Designing an antibody Fv against an Imm33 domain-containing protein

The target is an immunity protein Imm33 domain-containing protein from Pseudomonadota: MPEKHYRIAAEDMVTLVSGWGAATATDRVTVEGRMIGYAYRERPMNGADSGWRFFAGDEDDAYMADASRHDFYAVNTIANYDPAILSILDSAIGSAFERDQTGPWREVSEPQN

The starting Fv, numbered sequentially along each chain, is: VH: QVQLKQSGPGLVAPSQSLSITCTVSGFSLANYSTSWVRQPPGKGLEWLGVISRFGLKAYNSALKSRLTISKDNSKSQVFLKMNSLQSEDTARYYCASWPYYSWDTDYWGQGTSVTVSA VL: DVLMTQSPLSLPVSLGDQASISCRSSQSLVNSDGDNFLEWYLQKPGQSPKLLIYKGSERASGVPNRFSGSGSGTDFTLKISRVEAEDLGVYYCFQSVSSNSTFGGGTKLEIK

Predicted starting complex, target first:
């Protein structure tokens, strides 16, 4: 079983947003503490899933295929890691965004399959 | 063409384990989620669990302790393992997949019959 | 757990009849976006299930417009305006509002 050392302890979380359910993020965000540079919203697995998927932006195909590098988190948890997501959360399913380190979000074309 | 083809044992002894493979073609498991559903003879459908395109899982809460769903994207295969089978686990077992980008389409395997018998 | 109750259990019809099938859930199937996480499936004899309706009311790809879904929250209805022979089989509602998804018990549509 993988053991992860999360950058933010659960007791240090604050409420930044509510009512969004869960999203996925990679370990680059929650373990390595890197900013979110790429995000998109896809079909949810179920009603508890917001459909949001958050990435640092440099995850290659092998990293993406490794299930141990992904997890579900409350959307509020991911917002604690990177509050920049708050400005894009209510975007429609099919929306995708990227940003440089300190820059604003830029809406991009959704990835092709 | 999208296809899901299932293979597995037809007969399993009580208390043994079941392993079923769902082999997919016409799409990448990196872009599709897959669920498992069973149907006892003459009875209705029972959802067993799901594995997301990223490998994240959820299970039927009543069966969770006996179920494992896994996949290997490079082999285009999704796996169901169920431990400690009893006669009530006799059923047709289905896999079904859907894309991350569409609500209006899903694809089902043909199902495979499993009988739990001494 | 979300309990899904279908009625009737068996629905005998003549070809060309309108058919109506009910599904009731023990909890609301609406998520925070306002979407109903309710699907309808048809399983024809000897076949795998096939998606008919998603989000309570949206027809899946290739499903004829004689099928319609309605309802929200806890009460849902599937209607077939003119039953054809290819519509015979067992209809299931299915909820995925939570991480523990469940099917209804099924409604068999058959010729009287």
């Amino acid at each position: 079983m993988p053991e992860k050392h999360y950058r933010i302890a659960a007791e240090d979380m604050v409420t930044l947003v509510s009512g969004w359910g869960a999203a996925t993020a990679t370990d680059r965000v929650t373990v390595e503490g890197r900013m979110i540079g790429y995000a998109y919203r896809e079909r949810p697995m179920n009603g508890a899933d917001s459909g949001w998927r958050f990435f640092a932006g440099d995850e290659d195909d092998a990293y993406m295929a490794d299930a141990s590098r992904h997890d579900f988190y409350a959307v509020n948890t991911i917002a604690n890691y990177d509050p920049a997501i708050l400005s894009i959360l209510d975007s429609a399913i099919g929306s995708a965004f990227e940003r440089d380190q300190t820059g604003p979000w830029r809406e991009v074309s959704e990835p092709q399959n | 063409q999208v296809q899901l083809k299932q293979s597995g044992p037809g007969l399993v002894a009580p208390s043994q384990s079941l392993s079923i493979t769902c082999t997919v073609s016409g799409f990448s498991l990196a872009n599709y989620s897959t669920s498992w559903v069973r149907q006892p003879p003459g009875k209705g459908l029972e959802w067993l669990g799901v594995i997301s395109r990223f490998g994240l899982k959820a299970y039927n809460s009543a069966l969770k302790s006996r179920l494992t769903i896994s996949k290997d994207n490079s082999k285009s295969q999704v796996f169901l393992k169920m431990n400690s089978l009893q006669s009530e686990d006799t059923a047709r077992y289905y896999c079904a997949s859907w894309p991350y980008y569409s609500w209006d389409t899903d694809y089902w395997g043909q199902g495979t019959s499993v009988t739990v018998s001494a | 757990d979300v309990l899904m109750t279908q009625s009737p259990l068996s629905l005998p019809v003549s070809l060309g009849d309108q058919a109506s099938i009910s599904c009731r859930s023990s909890q609301s199937l609406v998520n925070s976006d306002g979407d109903n996480f309710l699907e309808w499936y048809l399983q024809k004899p000897g076949q795998s299930p096939k998606l008919l309706i998603y989000k309570g009311s949206e027809r899946a790809s290739g499903v004829p417009n004689r099928f319609s879904g309605s309802g929200s929250g806890t009460d849902f209805t599937l209607k077939i305006s003119r039953v054809e022979a290819e519509d015979l089989g067992v209809y299931y509602c299915f909820q995925s509002v939570s991480s523990n998804s469940t099917f209804g018990g099924g409604t068999k549509l058959e010729i009287k």

All structures, and every rise or fall in binding, are computed predictions that no experiment has confirmed.

1. The first mutant combines heavy-chain Phe54→Ile and Ser102→Trp, and it comes out behind the starting design in the prediction. In CDR-H2, Phe54 rests against target Arg53, Met64 and His70, whereas the smaller Ile keeps only His70. In CDR-H3, Trp102 gives up the backbone hydrogen bond that Ser102 makes to target Arg43 and gains little in return. The salt bridge from heavy-chain Arg53 to target Glu42 also disappears. Either mutation could be responsible, and the starting design remains the current lead.

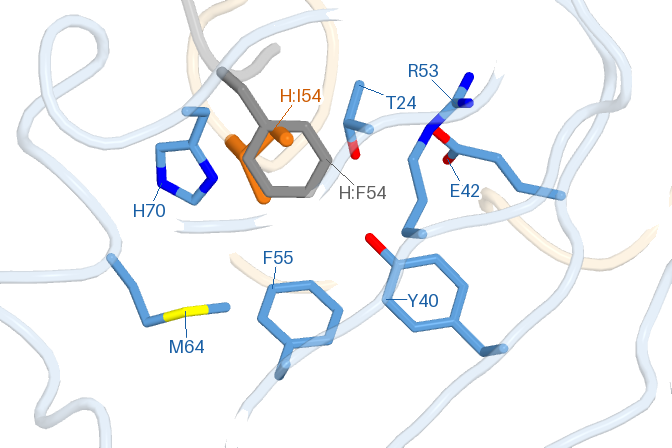
Heavy-chain Phe54→Ile near target Arg53, Met64 and His70, with the old side chain in gray, the new one in orange and target residues in blue. Dashes in these pictures mark polar contacts in a single prediction; only those that persist from model to model count as bonds in the text.

2. Heavy-chain Ser33→Asp, in CDR-H1, is computed to be favorable. Ser33 has no lasting contact with the target, but Asp forms a salt bridge with target Arg43. The backbone of heavy-chain Pro99 also gains a hydrogen bond to that arginine, while heavy-chain Trp98 loses its packing there. Pairing a carboxylate with the positive guanidinium group probably explains the gain. This mutant becomes the current lead.

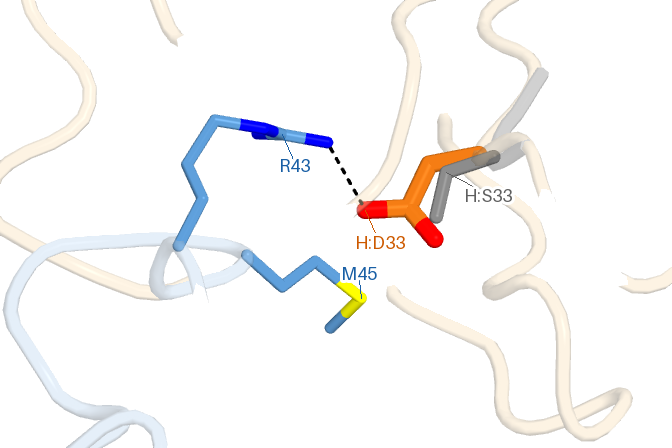
Heavy-chain Ser33→Asp with target Arg43 and Met45.

3. With heavy-chain Asp33→Met, predicted affinity is lower. Met lies against target Arg43 and Met45 but cannot form a salt bridge, and the backbone hydrogen bond from heavy-chain Pro99 is lost as well. Light-chain Glu39 now pairs with target Arg43, evidently without making up the difference. Charge seems to serve this position better than nonpolar contact, so Asp33 stays.

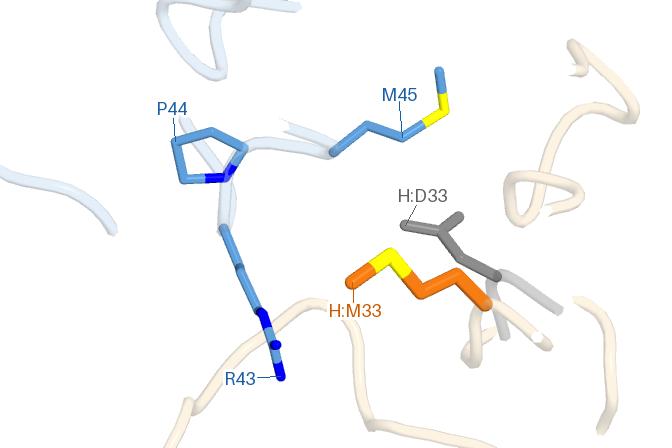
Heavy-chain Asp33→Met with target Arg43, Pro44 and Met45.

4. Heavy-chain Asn31→Leu together with Trp103→Ile is predicted to destabilize the complex greatly. Leu31 makes fuller contact with target Asn113 than Asn did. In CDR-H3, however, the broad ring of Trp103 covers target Arg43 and Pro44, while Ile reaches only Arg43. Heavy-chain Ser102 also loses its backbone hydrogen bond to that arginine. Removing the indole is a plausible cause, although the pair cannot be separated here, and neither mutation is kept.

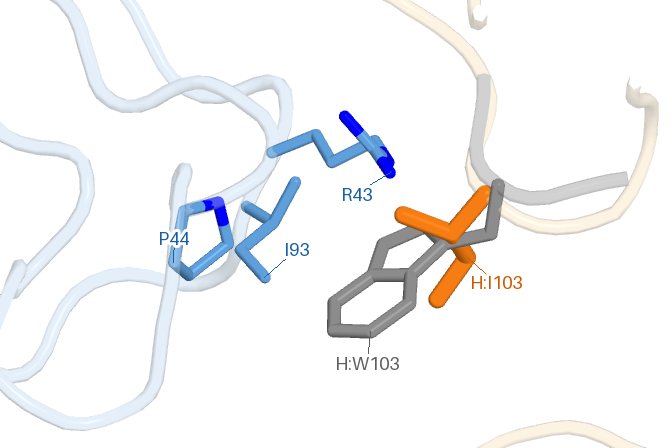
Heavy-chain Trp103→Ile with target Arg43, Pro44 and Ile93.

5. The mutant carrying heavy-chain Gly55→Leu and Pro99→Asp falls far behind in the prediction. Leu55 settles against target Ala67, which Gly only grazes, but neighboring heavy-chain Leu56 loses target His70 and Asp71. Asp99 makes no salt bridge with target Arg43, and the backbone hydrogen bonds from heavy-chain positions 99 and 102 to that residue vanish. Glycine and proline both influence loop shape, so either replacement may disturb its loop. The current lead stands.

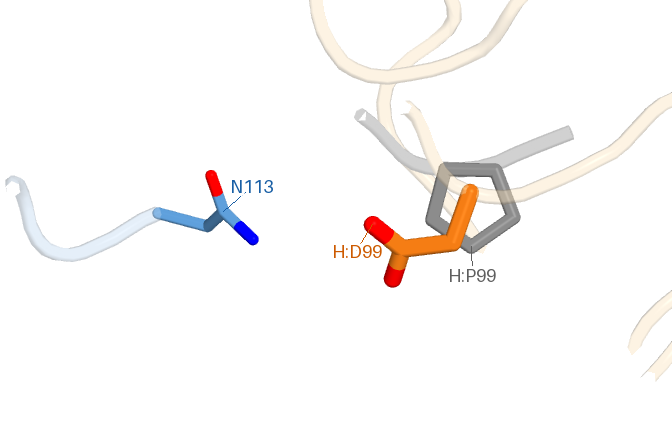
Heavy-chain Pro99→Asp with target Asn113.

6. Light-chain Phe37→His, in CDR-L1, is markedly inferior by the score. The phenyl ring lies across target Pro44, Asn46 and Gly47, while the smaller, more polar imidazole keeps only Gly47. The nearby salt bridge between light-chain Asp33 and target Arg41 breaks too. This target loop appears to prefer a broad nonpolar face, and Phe37 is retained.

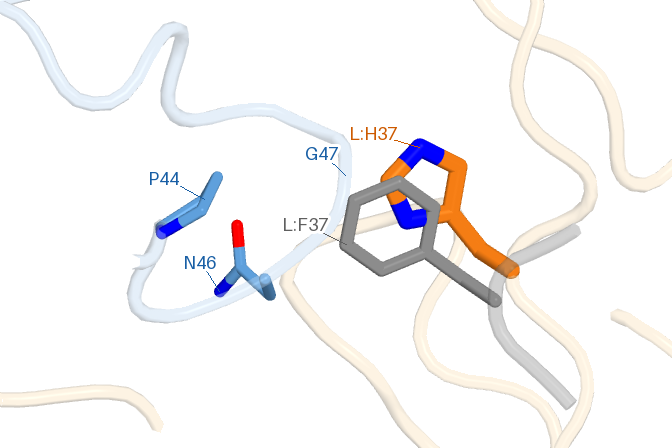
Light-chain Phe37→His with target Pro44, Asn46 and Gly47.

7. Predicted affinity is lower for heavy-chain Leu56→Tyr. Leu56 fits against the target strand formed by His70, Asp71 and Phe72. Tyr keeps Phe72 and reaches target Met45 but leaves His70 and Asp71, and heavy-chain Phe54 loses target Met64. The longer, rigid side chain probably fits the strand less well and shifts the surrounding loop. Leu56 stays.

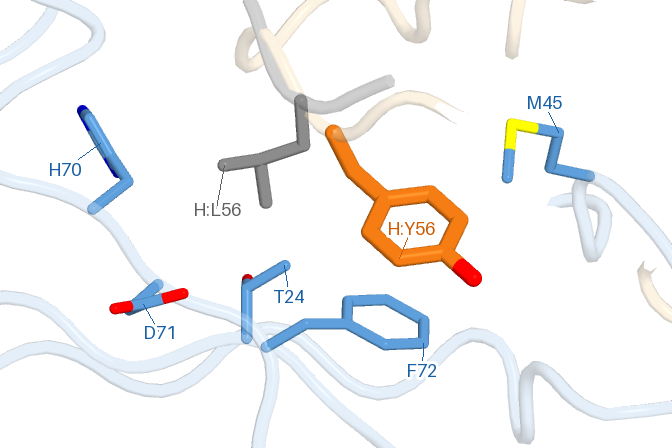
Heavy-chain Leu56→Tyr with target Met45, His70, Asp71 and Phe72.

8. Light-chain Ser99→Asn, in CDR-L3, leaves predicted affinity essentially unchanged. Ser only brushes target Asn46, whereas Asn hydrogen-bonds to it, as does the backbone of light-chain Ser98. New hydrogen bonds often replace similar bonds to water, which may be why these bring no clear benefit. The mutation is not carried forward.

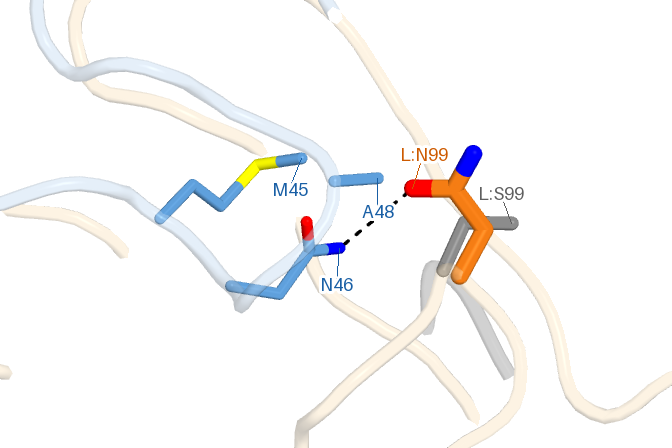
Light-chain Ser99→Asn with target Met45, Asn46 and Ala48.

9. Heavy-chain Ser52→Asp with Gly55→Leu, both in CDR-H2, is computed to be strongly unfavorable. Position 52 remains only marginally in contact with target Met45, and Leu55 again meets target Ala67. The contacts do not explain so large a drop. Leu55 is shared with mutant 5, which suggests that the loop needs glycine's backbone freedom, but neither mutant tests it alone. Both mutations are discarded.

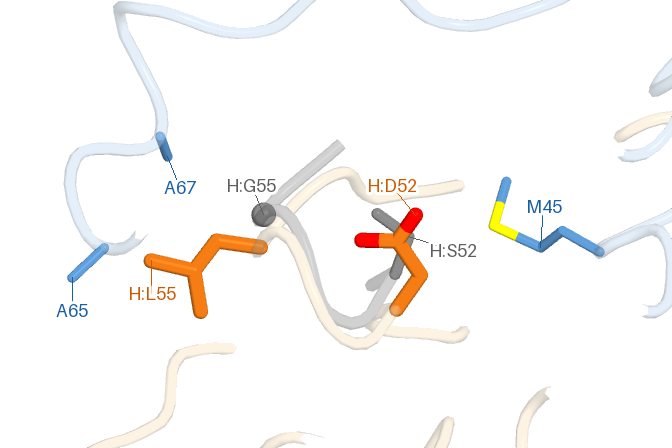
Heavy-chain Gly55→Leu and Ser52→Asp with target Met45, Ala65 and Ala67.

10. For heavy-chain Trp98→Pro, in CDR-H3, predicted affinity is much lower. Neither residue has much contact with target Arg43 here, yet that arginine loses its salt bridge with heavy-chain Asp33 and its hydrogen bonds to the backbone of heavy-chain Tyr100 and Ser102. Proline restricts the backbone and lacks an amide hydrogen, so it probably reshapes the loop that holds the arginine. The current lead is unchanged.

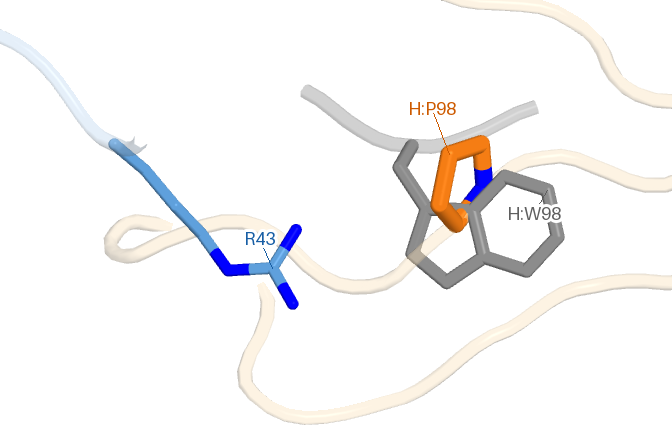
Heavy-chain Trp98→Pro with target Arg43.

11. Heavy-chain Ser52→Asp paired with Trp98→Arg comes out ahead in the prediction. Asp52 sits more closely against target Met45 than Ser does, heavy-chain Asp33 also reaches Met45, and heavy-chain Phe54 adds target Thr24. Arg98 lies against target Arg43, which Trp only skims. Like charges normally repel, but guanidinium groups can stack, and nearby carboxylates may ease the repulsion. Neither mutation can be credited alone, though Asp52 is evidently tolerated with Gly55 in place. Both enter the current lead.

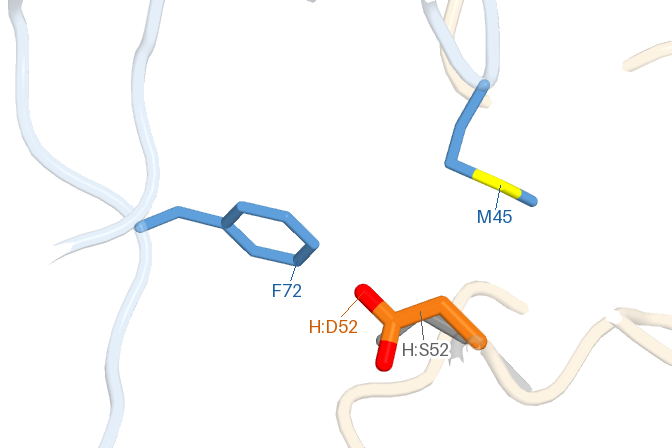
Heavy-chain Ser52→Asp with target Met45 and Phe72.

12. Heavy-chain Ala58→Val, in CDR-H2, is level with the current lead by the score. Ala makes no stable target contact, and the larger Val reaches the ring of target Phe72. Meanwhile, light-chain Asn31 loses contact with target Gly47. The added nonpolar contact may be too small to matter, or may be offset by that loss. This mutant is not adopted.

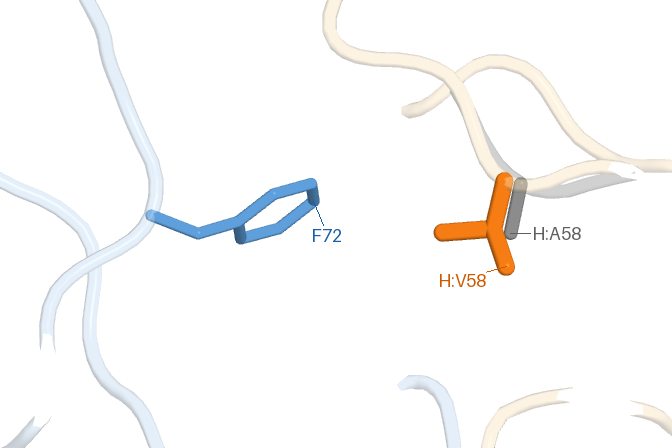
Heavy-chain Ala58→Val with target Phe72.

13. The combination of heavy-chain Arg98→Asp and Pro99→Gln is predicted to destabilize the complex. Asp98 turns the like-charge pairing with target Arg43 into a salt bridge, and Gln99 preserves the backbone hydrogen bond to it. Elsewhere, heavy-chain Asp33 loses target Met45, and the light chain loses packing against target Asn46 and Gly47. With Asp33 already engaging the arginine, another carboxylate may add little, or Gln99 may loosen the loop. Arg98 and Pro99 remain.

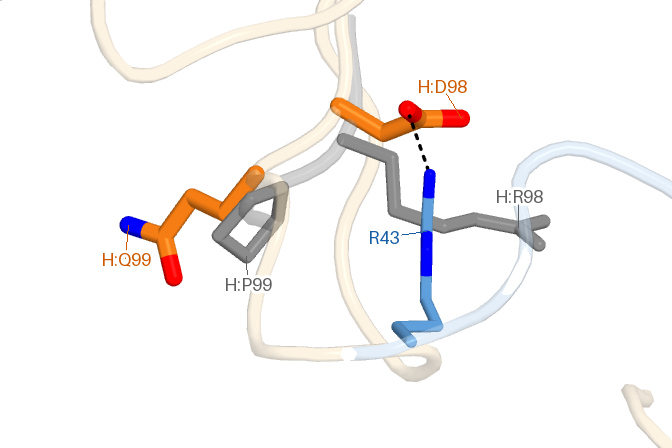
Heavy-chain Arg98→Asp and Pro99→Gln with target Arg43.

14. Heavy-chain Leu56→Gly plus Arg98→Ile is inferior by the score. Without a side chain, position 56 is left with only faint contact to target His70, Asp71 and Phe72. Ile98 does not engage target Arg43, and the salt bridge from heavy-chain Asp33 disappears. Heavy-chain Lys57 gains a salt bridge and a backbone hydrogen bond to target Asp71, apparently too little to compensate. Both mutations remove packing, so either may contribute, and neither is kept.

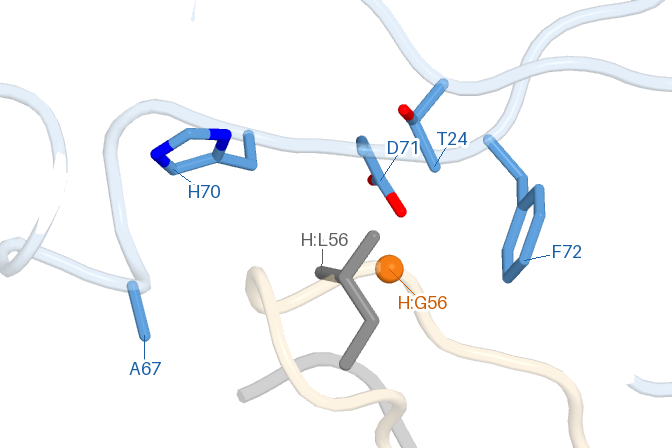
Heavy-chain Leu56→Gly with target His70, Asp71 and Phe72.

15. Heavy-chain Asn31→Asp with Pro99→Ala makes no appreciable difference to predicted affinity. Asp31 gives up the contact that Asn makes in the current lead with target Asn113, at the end of the target chain. Ala99 keeps the hydrogen bond to target Arg43, which uses the backbone and so need not depend on proline's ring. Unless opposing effects cancel, both positions allow some variation. The current lead is retained.

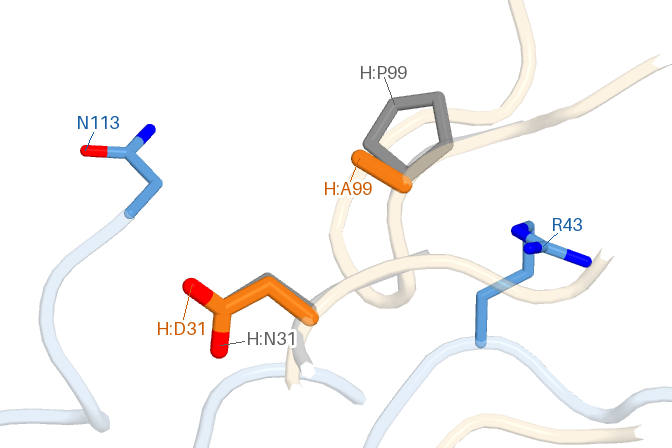
Heavy-chain Pro99→Ala and Asn31→Asp with target Arg43 and Asn113.

16. Heavy-chain Ala58→Val together with Tyr100→Thr is superior by the score. Val58 again meets target Phe72. In CDR-H3, Thr100 gives up tyrosine's hydrogen bond to the backbone of target Pro111 and makes one to target Glu42, while preserving the packing against Glu42 and the backbone pairing with target Arg43. Val58 alone is neutral in mutant 12, so the gain probably comes from Thr100, alone or in concert with it. Its short side chain seems to place a hydroxyl well for the glutamate. Both mutations join the current lead.

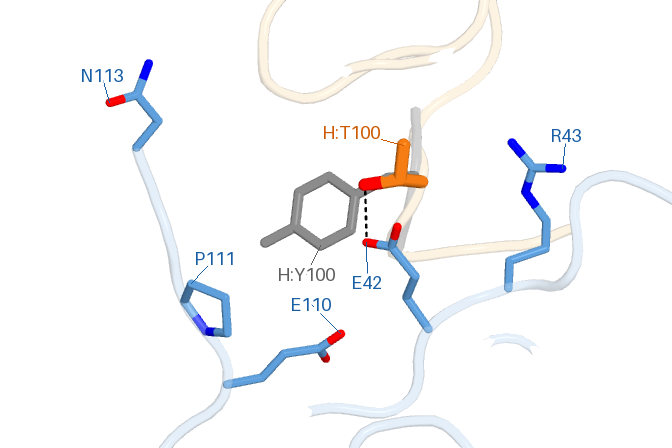
Heavy-chain Tyr100→Thr with target Glu42, Arg43 and Pro111.

17. With light-chain Val97→Thr, in CDR-L3, the computed result is about even. Val97 makes backbone-to-backbone hydrogen bonds with target Gly47 and Ala48. Thr keeps the bond to Ala48, and the backbone of light-chain Ser98 gains one to target Asn46. The side chains are similar in shape and the bonds involve the backbone, which may explain the indifference. Val97 stays.

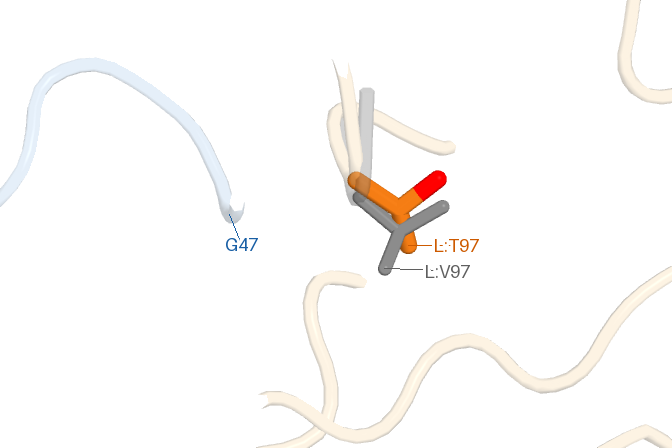
Light-chain Val97→Thr with target Gly47.

The best design overall is mutant 16, which carries heavy-chain Ser33→Asp, Ser52→Asp, Ala58→Val, Trp98→Arg and Tyr100→Thr with the original light chain. It comes out far ahead of the starting design in the prediction, and its interface is modelled with confidence.

Its sequence is: VH: QVQLKQSGPGLVAPSQSLSITCTVSGFSLANYDTSWVRQPPGKGLEWLGVIDRFGLKVYNSALKSRLTISKDNSKSQVFLKMNSLQSEDTARYYCASRPTYSWDTDYWGQGTSVTVSA VL: DVLMTQSPLSLPVSLGDQASISCRSSQSLVNSDGDNFLEWYLQKPGQSPKLLIYKGSERASGVPNRFSGSGSGTDFTLKISRVEAEDLGVYYCFQSVSSNSTFGGGTKLEIK

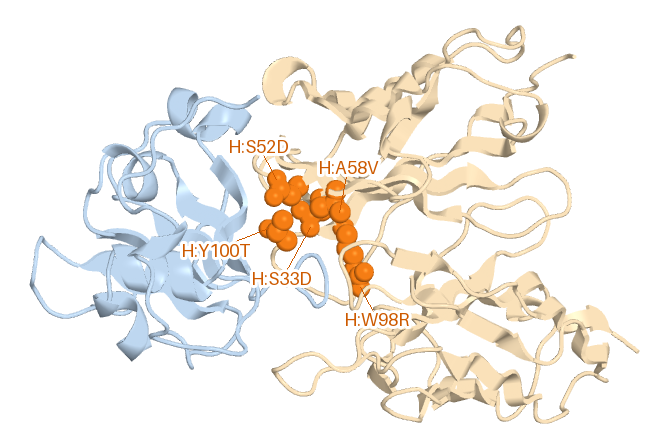
The whole final complex, with the target in pale blue, the binder in pale orange and the side chains that differ from the start as orange spheres.

The predictions favor a binder organized around target Arg43. This means a carboxylate at heavy-chain position 33, a CDR-H3 backbone that hydrogen-bonds to the arginine at positions 99, 100 and 102, and probably the broad ring of heavy-chain Trp103 over it and target Pro44. Heavy-chain Arg98 with Asp52 is favorable as a pair, despite the like charge. Target Glu42 is well served by a short hydroxyl side chain at heavy-chain position 100 and a salt bridge from heavy-chain Arg53.

On either side, the predictions favor well-fitted nonpolar groups. Light-chain Phe37 covers target Pro44, Asn46 and Gly47, supported by the salt bridge from light-chain Asp33 to target Arg41 and by CDR-L3 backbone bonds to target Gly47 and Ala48. Heavy-chain Phe54 fills the patch around target Met64 and His70, and the medium-sized heavy-chain Leu56 follows the target strand from His70 to Phe72.

The predictions argue against Met at heavy-chain position 33, Tyr at 56, Pro at 98 and His at light-chain position 37. On the less certain evidence of paired mutations, they also disfavor shrinking heavy-chain Phe54, Leu56 or Trp103 and adding bulk at heavy-chain Gly55 or Ser102. An extra hydrogen bond or salt bridge does not by itself ensure higher predicted affinity, especially when established contacts are lost along the way.